# Substitutions in a minibinder against actin-binding Rho-activating protein

The target was actin-binding Rho-activating protein, possibly a single domain of it: MRGKDAHAHIGKEMEELCLVIRNTGKKEQDGQVRITFKQLFDRYVTISNKLVGVLLRARKYGLVDFEGEMLWQGKDDSVVITLFEDKDYPGIS

The starting minibinder was: NLPEGTILTQADKDQLFVYAVNLIYSLAQKLMEETGMSMDEARRRALKAKRKLEKAIEESETAGEARRKIRRIIIEFLQ

This is the structural model for those sequences.
Amino acid sequence: MRGKDAHAHIGKEMEELCLVIRNTGKKEQDGQVRITFKQLFDRYVTISNKLVGVLLRARKYGLVDFEGEMLWQGKDDSVVITLFEDKDYPGIS
Amino acid sequence: NLPEGTILTQADKDQLFVYAVNLIYSLAQKLMEETGMSMDEARRRALKAKRKLEKAIEESETAGEARRKIRRIIIEFLQ
């Protein structure tokens, strides 16, 4: 047995994030999906504290991008998050 | 809940980072609610803690080492 349980778990969290962004955001002419932090936070309401940590790691892996070192509810409501549709997290099925 | 001596993979570190940052964010919100701490102060503490957590987790070799460092940073954050 390999250490795939941790990899699969973080992969599912990132896949869930990308799915929520894709389903809630707006696909723009460059092919990428954009959503404000407020829209994403409101959609993620039941796991909002989890959202910020997953966003930071998704950015590390190039799946999303956004301005700022961290995102804060209220202050950063208007910050745009971009999902890069041409990228996948390596551990997704 | 990995055994203390477990050698961390990068996936383990990513999970710990997500957990610890989400915990800091939740505790920051509780501090504002319970103590009246301003949003600016809560945010500044959270950023400081996040930077420390990221460095501490990436530098750790074992689960025990990482958990001890995370706990210390959380205690400091709540000061």

All structures and binding effects were computed rather than measured, and they may be mistaken.

1. The first design, with D12E, V18E and V21F, was predicted to bind about as well as the start, which remained the incumbent. In the binder's first helix, Phe21 reached the target's Val52, Leu56 and Met70, where valine had met only Gly53. Binder Glu18 formed a salt bridge with target Arg57 but lay near the like-charged Glu13, and binder Asp14 lost its own bridge to Arg57. Gains and losses may have cancelled.

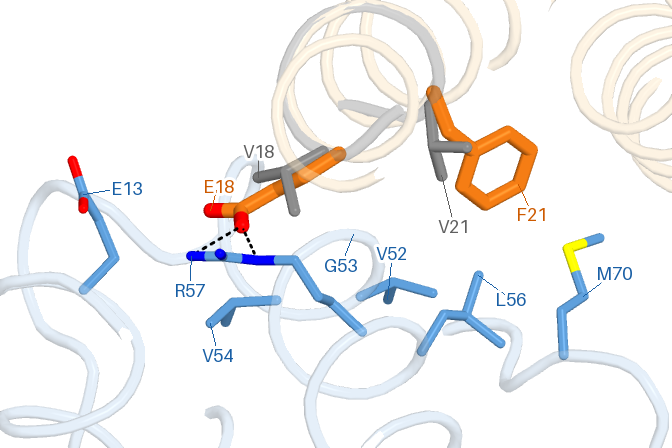
V18E and V21F near target Glu13, Val52, Leu56, Arg57 and Met70, with old side chains in gray, new ones in orange and target residues in blue. These views use one predicted model apiece and draw its polar contacts as dashes; the description keeps to bonds found in a majority of the models.

2. V18F, M32I and K50G were predicted to impair binding severely, and no reliable complex emerged. Binder Val18 had sat against the target's helix at Gly53, Val54 and Arg57, where a phenyl ring may not fit. Glycine at binder position 50 also removed a salt bridge to target Glu69 and could have weakened the second helix.

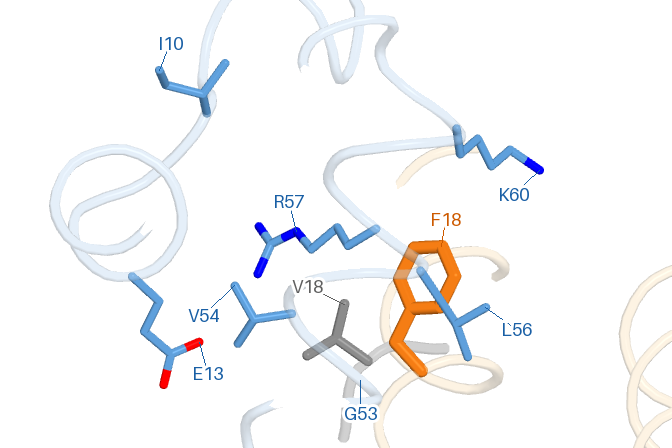
V18F beside target Gly53, Val54 and Arg57.

3. With Q10L, A42F and E54R, the predicted effect was strongly negative, and the binder could not be placed with confidence. Its Gln10 and Ala42 had only grazed the target, but Glu54 had paired with target Arg57. Reversing that charge plausibly introduced repulsion, though the other substitutions may have contributed.

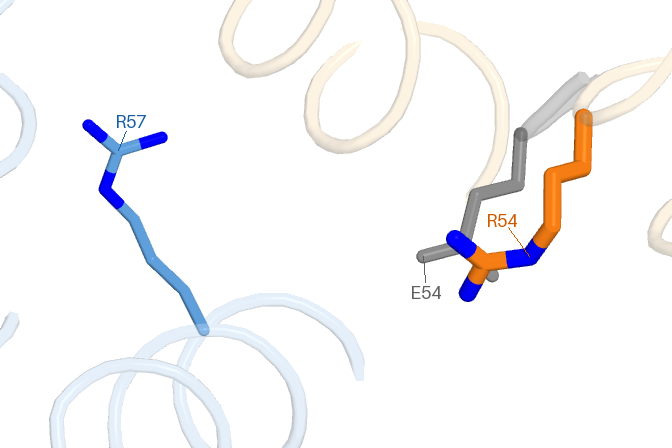
E54R beside target Arg57.

4. Y25F and E58D left predicted binding essentially unchanged, and the incumbent stayed. Binder Phe25 kept the tyrosine's contacts with target Val52, Met70 and Trp72 but lost the hydrogen bond to the Gln73 backbone. The shorter binder Asp58 no longer bridged to target Arg57 and Lys60. The ring at position 25 thus seemed more important than these polar links.

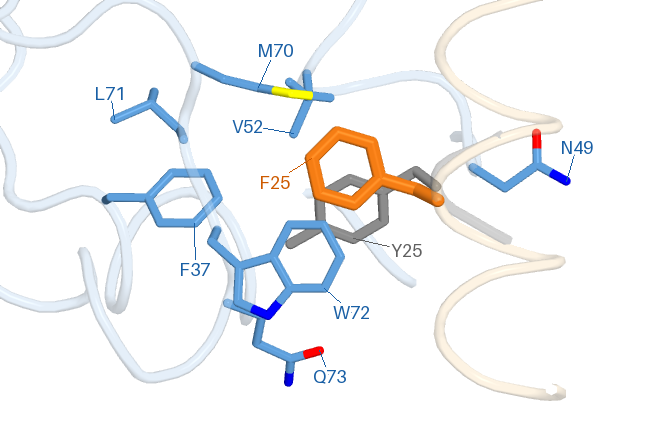
Y25F among target Val52, Met70, Trp72 and Gln73.

5. L2P, V21F and A46L were predicted to improve binding, and this design became the incumbent. Binder Phe21 covered target Val52 and Leu56 as well as Gly53. From the second helix, Leu46 touched target Met70 in addition to the Trp72 that alanine had met, while Pro2, in a loop, scarcely reached the target. Fuller burial of this hydrophobic patch was the likely benefit, although V21F had brought no net gain with its earlier partners.

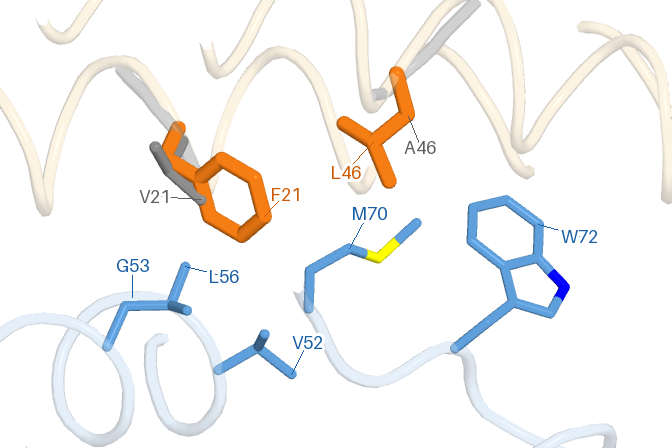
V21F and A46L with target Val52, Gly53, Leu56, Met70 and Trp72.

6. The design carrying D12Y, F21A and R43W ranked worse than the incumbent. Binder Ala21 gave up most of the ring's contact with the target's Val52, Gly53 and Leu56, probably leaving a gap. Binder Trp43 retained target Met70 and Trp72 but lost Lys75, and the contact between binder Tyr12 and target Ala6 evidently did not compensate.

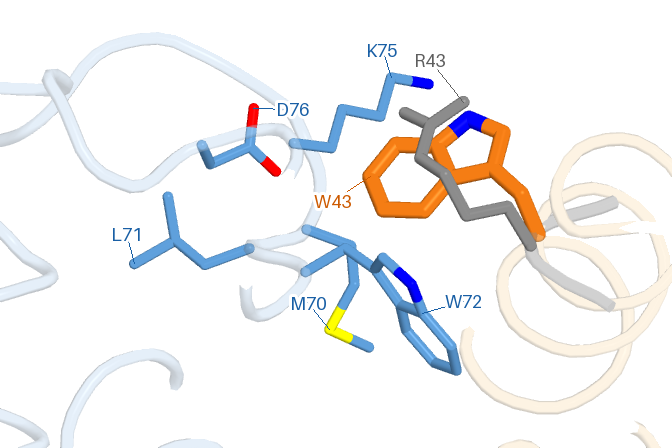
R43W near target Met70, Trp72 and Lys75.

7. A11V, D14G and R51K were predicted to bind far worse. Binder Asp14 had formed salt bridges with target Arg57 and Lys60 and a hydrogen bond with Tyr61, none of which glycine could supply. Binder Lys51 lost the arginine's bridge to target Glu69, and Val11 traded contact with target His7 for a backbone hydrogen bond to Arg57. The loss of charge pairing in both helices may explain the drop.

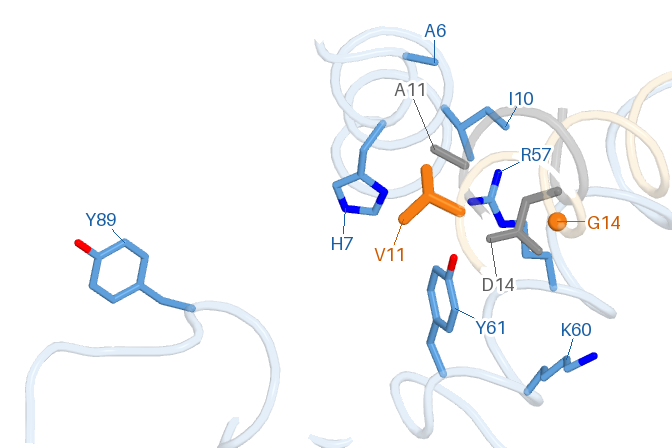
D14G and A11V near target His7, Arg57, Lys60 and Tyr61.

8. The predicted effect of D14T, M39A and L46I was also strongly negative. Binder Thr14 hydrogen-bonded to target Arg57 and Tyr61 but, being neutral, formed no salt bridge. Binder Ala39 lost the methionine's hold on target Trp72 and Lys75, whereas Ile46 kept the leucine's partners. The contacts therefore pointed to positions 14 and 39 without separating them.

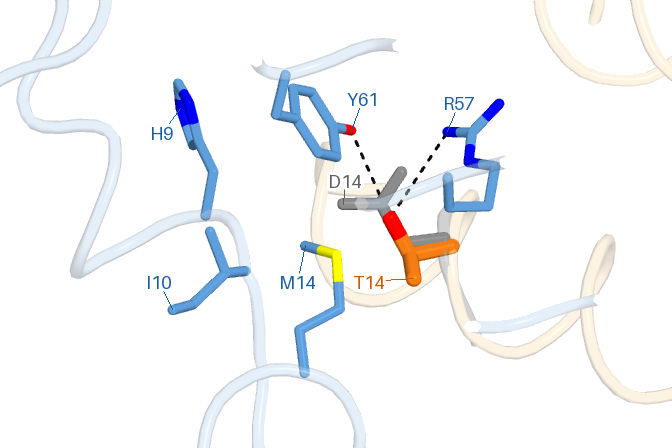
D14T near target Arg57 and Tyr61, with the old binder laid onto the new pose.

9. F21W, K50R and E54I ranked far worse and yielded no dependable binding geometry. Binder Phe21 and Lys50 had both touched target Leu56, so enlarging both may have crowded that site. Binder Glu54 had made little contact in the incumbent, and its part was unclear.

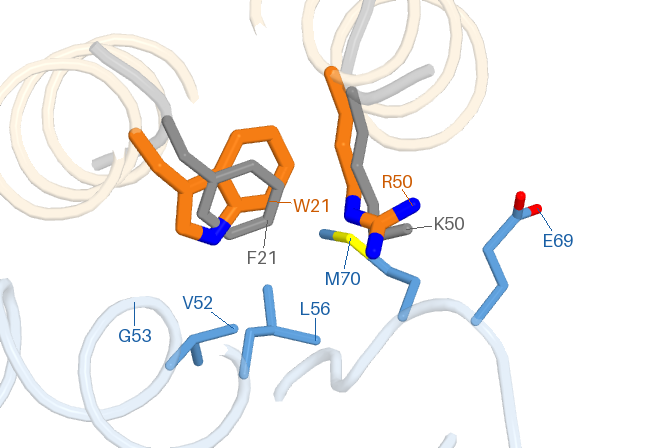
F21W and K50R near target Val52, Leu56, Glu69 and Met70.

10. Y19E, N22E and Q29M were predicted to bind better and were carried forward. Binder Asn22 had rested against target Lys50; Glu22 kept that contact and hydrogen-bonded to the backbone of target Val52 and Gly53. A carboxylate suits the exposed amide groups at the start of a helix, which may explain the gain. Binder Met29 also exchanged a hydrogen bond to target Gln73 for contact with Trp72, while position 19 stayed clear of the target.

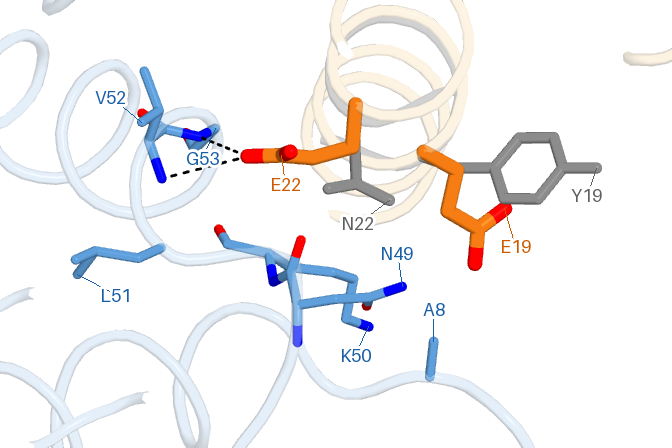
N22E and Y19E near target Lys50, Val52 and Gly53.

11. Q10N, D14Y and F17Y were predicted to impair binding. Binder Tyr14 spread onto target Glu13 and Met14 and hydrogen-bonded to the former, but lost the aspartate's salt bridge to Lys60 and hydrogen bond to Tyr61. Binder Tyr17 kept target Leu56 and Arg57, and Asn10 made no lasting contact. Extra surface at position 14 seemed a poor substitute for charge.

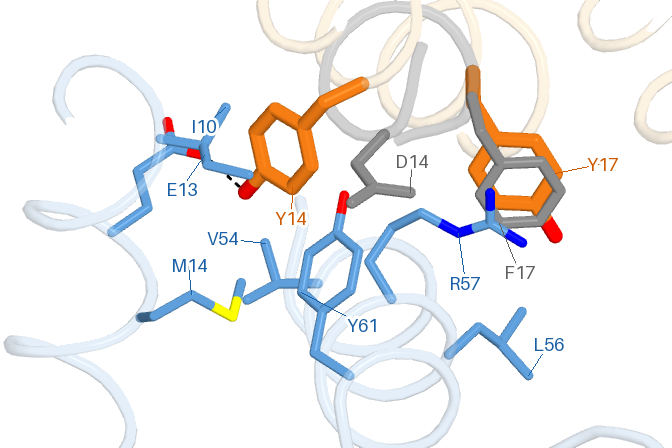
D14Y and F17Y near target Glu13, Met14, Leu56, Arg57 and Tyr61.

12. For D14V, V18M and F21L, predicted binding was far worse, with no credible arrangement of the complex. The substitutions removed the binder's carboxylate at 14, lengthened the side chain facing target Gly53 and Val54, and took away the ring over Val52 and Leu56. Any of these could have been responsible.

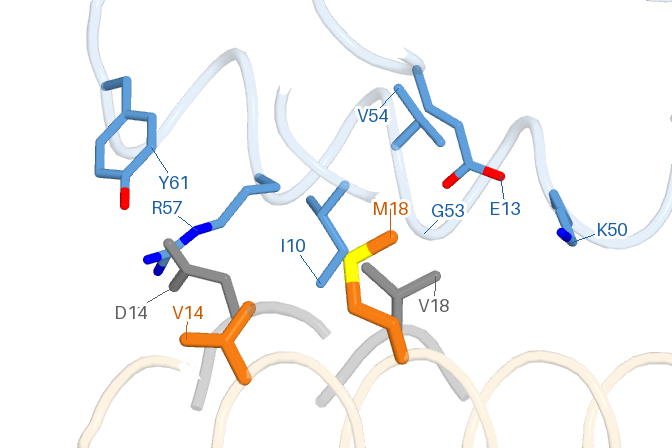
V18M and D14V near target Gly53, Val54, Arg57 and Tyr61.

13. F21M, M39I and E54R ranked far below the incumbent, and the binder's position was again unresolved. Its flat ring at 21 became a flexible chain, and the methionine against target Trp72 and Lys75 became shorter and branched. As in design 3, an arginine replaced the partner of target Arg57, consistent with repulsion but not proof of it.

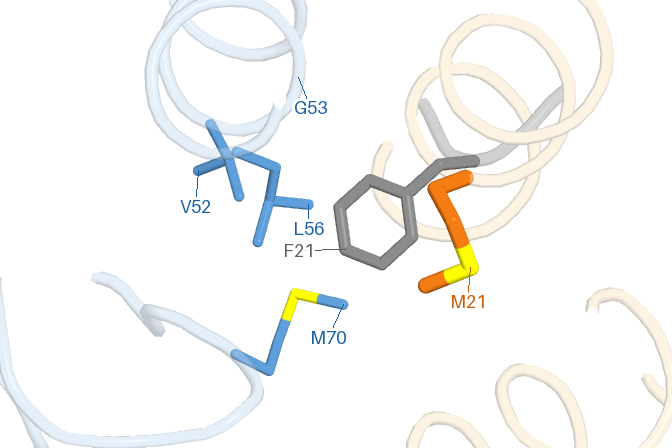
F21M among target Val52, Gly53, Leu56 and Met70.

14. The predicted effect of V18I and R43N was positive, making this the new incumbent. Binder Ile18 kept target Lys50, Gly53 and Val54, though not Ile10, and its extra carbon may have improved the fit. Binder Asn43 hydrogen-bonded to target Trp72 and removed a positive charge from beside Lys75. Binder Glu19 also gained a salt bridge to target Lys50. Neither substitution was tested alone.

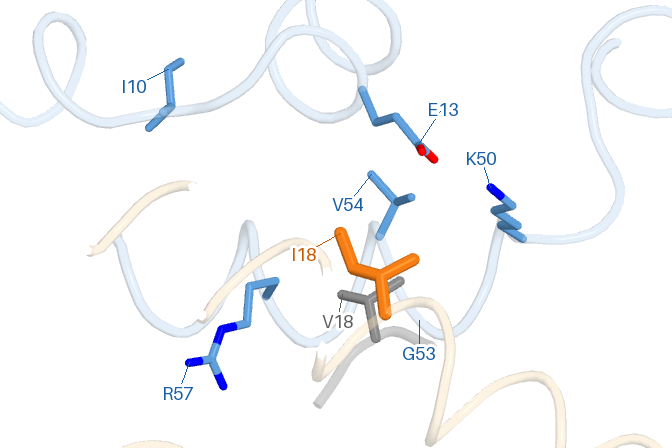
V18I beside target Ile10, Lys50, Gly53 and Val54.

15. Q10E, E22G and E58L were predicted to bind worse. Binder Gly22 made a backbone hydrogen bond to target Asn49 but lost the glutamate's bonds to the Val52 and Gly53 backbone. Binder Glu10 lost a hydrogen bond to target Tyr61, and Leu58 a salt bridge to Arg57. Since shortening residue 58 had been tolerated in design 4, position 22 seemed a likelier cause than 58.

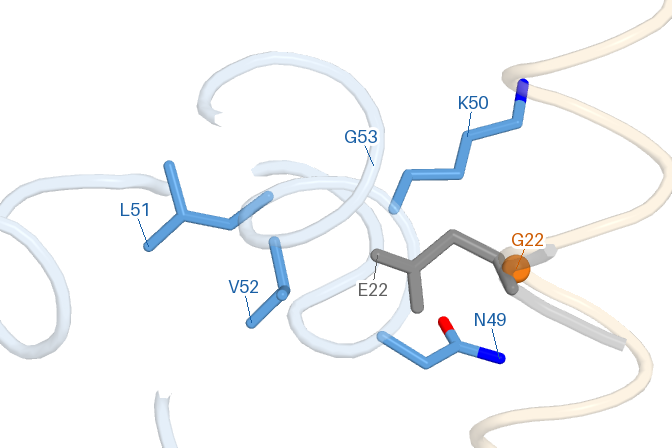
E22G near target Asn49, Lys50, Val52 and Gly53.

16. E19R and L46F were predicted to impair binding greatly. Binder Arg19 turned the salt bridge with target Lys50 into a meeting of like charges. Binder Phe46 still touched target Met70 and Trp72, but its bulk may have shifted the interface, since binder Glu22 lost its bond to the target's Val52 backbone.

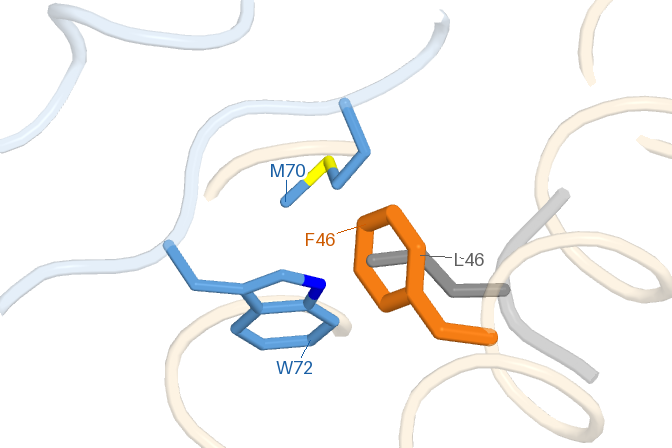
L46F against target Met70 and Trp72.

17. The design with E22I and M39W ranked worse. Binder Ile22 lay against target Asn49 and Lys50, but its nonpolar side chain could not bond to the Val52 and Gly53 backbone. Binder Trp39 reached the same target residues as methionine, Trp72 and Lys75. As with glycine, the lost backbone bonds offered a plausible explanation.

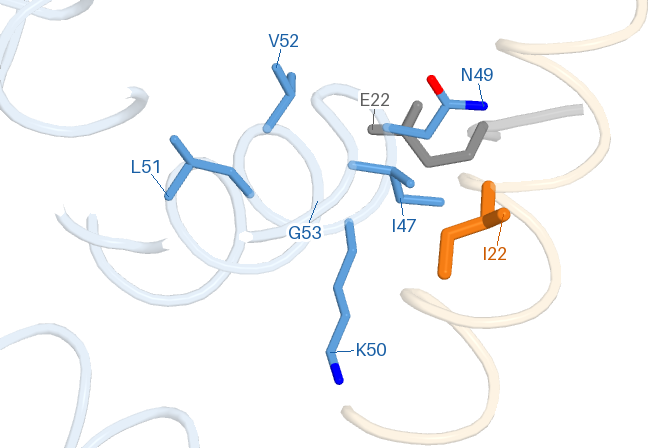
E22I near target Asn49, Lys50, Val52 and Gly53.

Design 14 was the best overall, carrying L2P, V18I, Y19E, V21F, N22E, Q29M, R43N and A46L. It was predicted to bind far better than the start, with a confidently modelled interface.

Its sequence was: NPPEGTILTQADKDQLFIEAFELIYSLAMKLMEETGMSMDEANRRLLKAKRKLEKAIEESETAGEARRKIRRIIIEFLQ

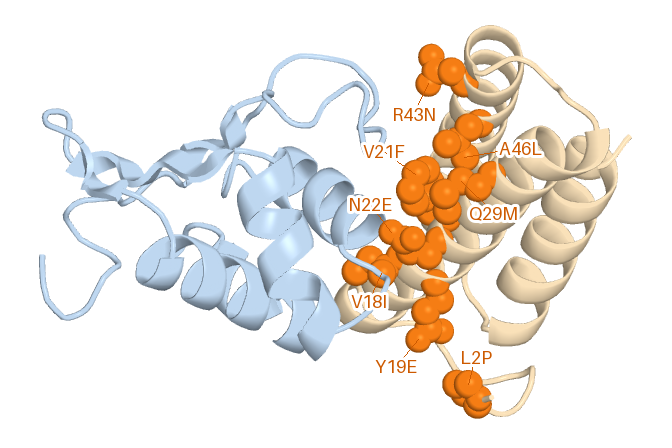
The final complex, with the target in pale blue, the binder in pale orange and side chains that differ from the start as orange spheres.

The predictions favored a binder that covered the target's hydrophobic surface from Val52 and Leu56 to Met70 and Trp72. This meant phenylalanine at binder positions 17 and 21, an aromatic ring at 25, methionine at 39, leucine at 46 and 47, and a compact branched residue such as isoleucine at 18. Around that core they favored aspartate at 14 for target Arg57 and Tyr61, glutamate at 19 for target Lys50, glutamate at 22 for the target's Val52 and Gly53 backbone, and a neutral polar residue at 43 beside target Trp72.

The changes to avoid were loss of the carboxylate at binder position 14 or 22, positive charge at 19 or 54, aromatic bulk at 18 or 46, and replacement of Phe21 by smaller, more flexible or larger residues. Because substitutions were always made in groups, each of these preferences remained an inference.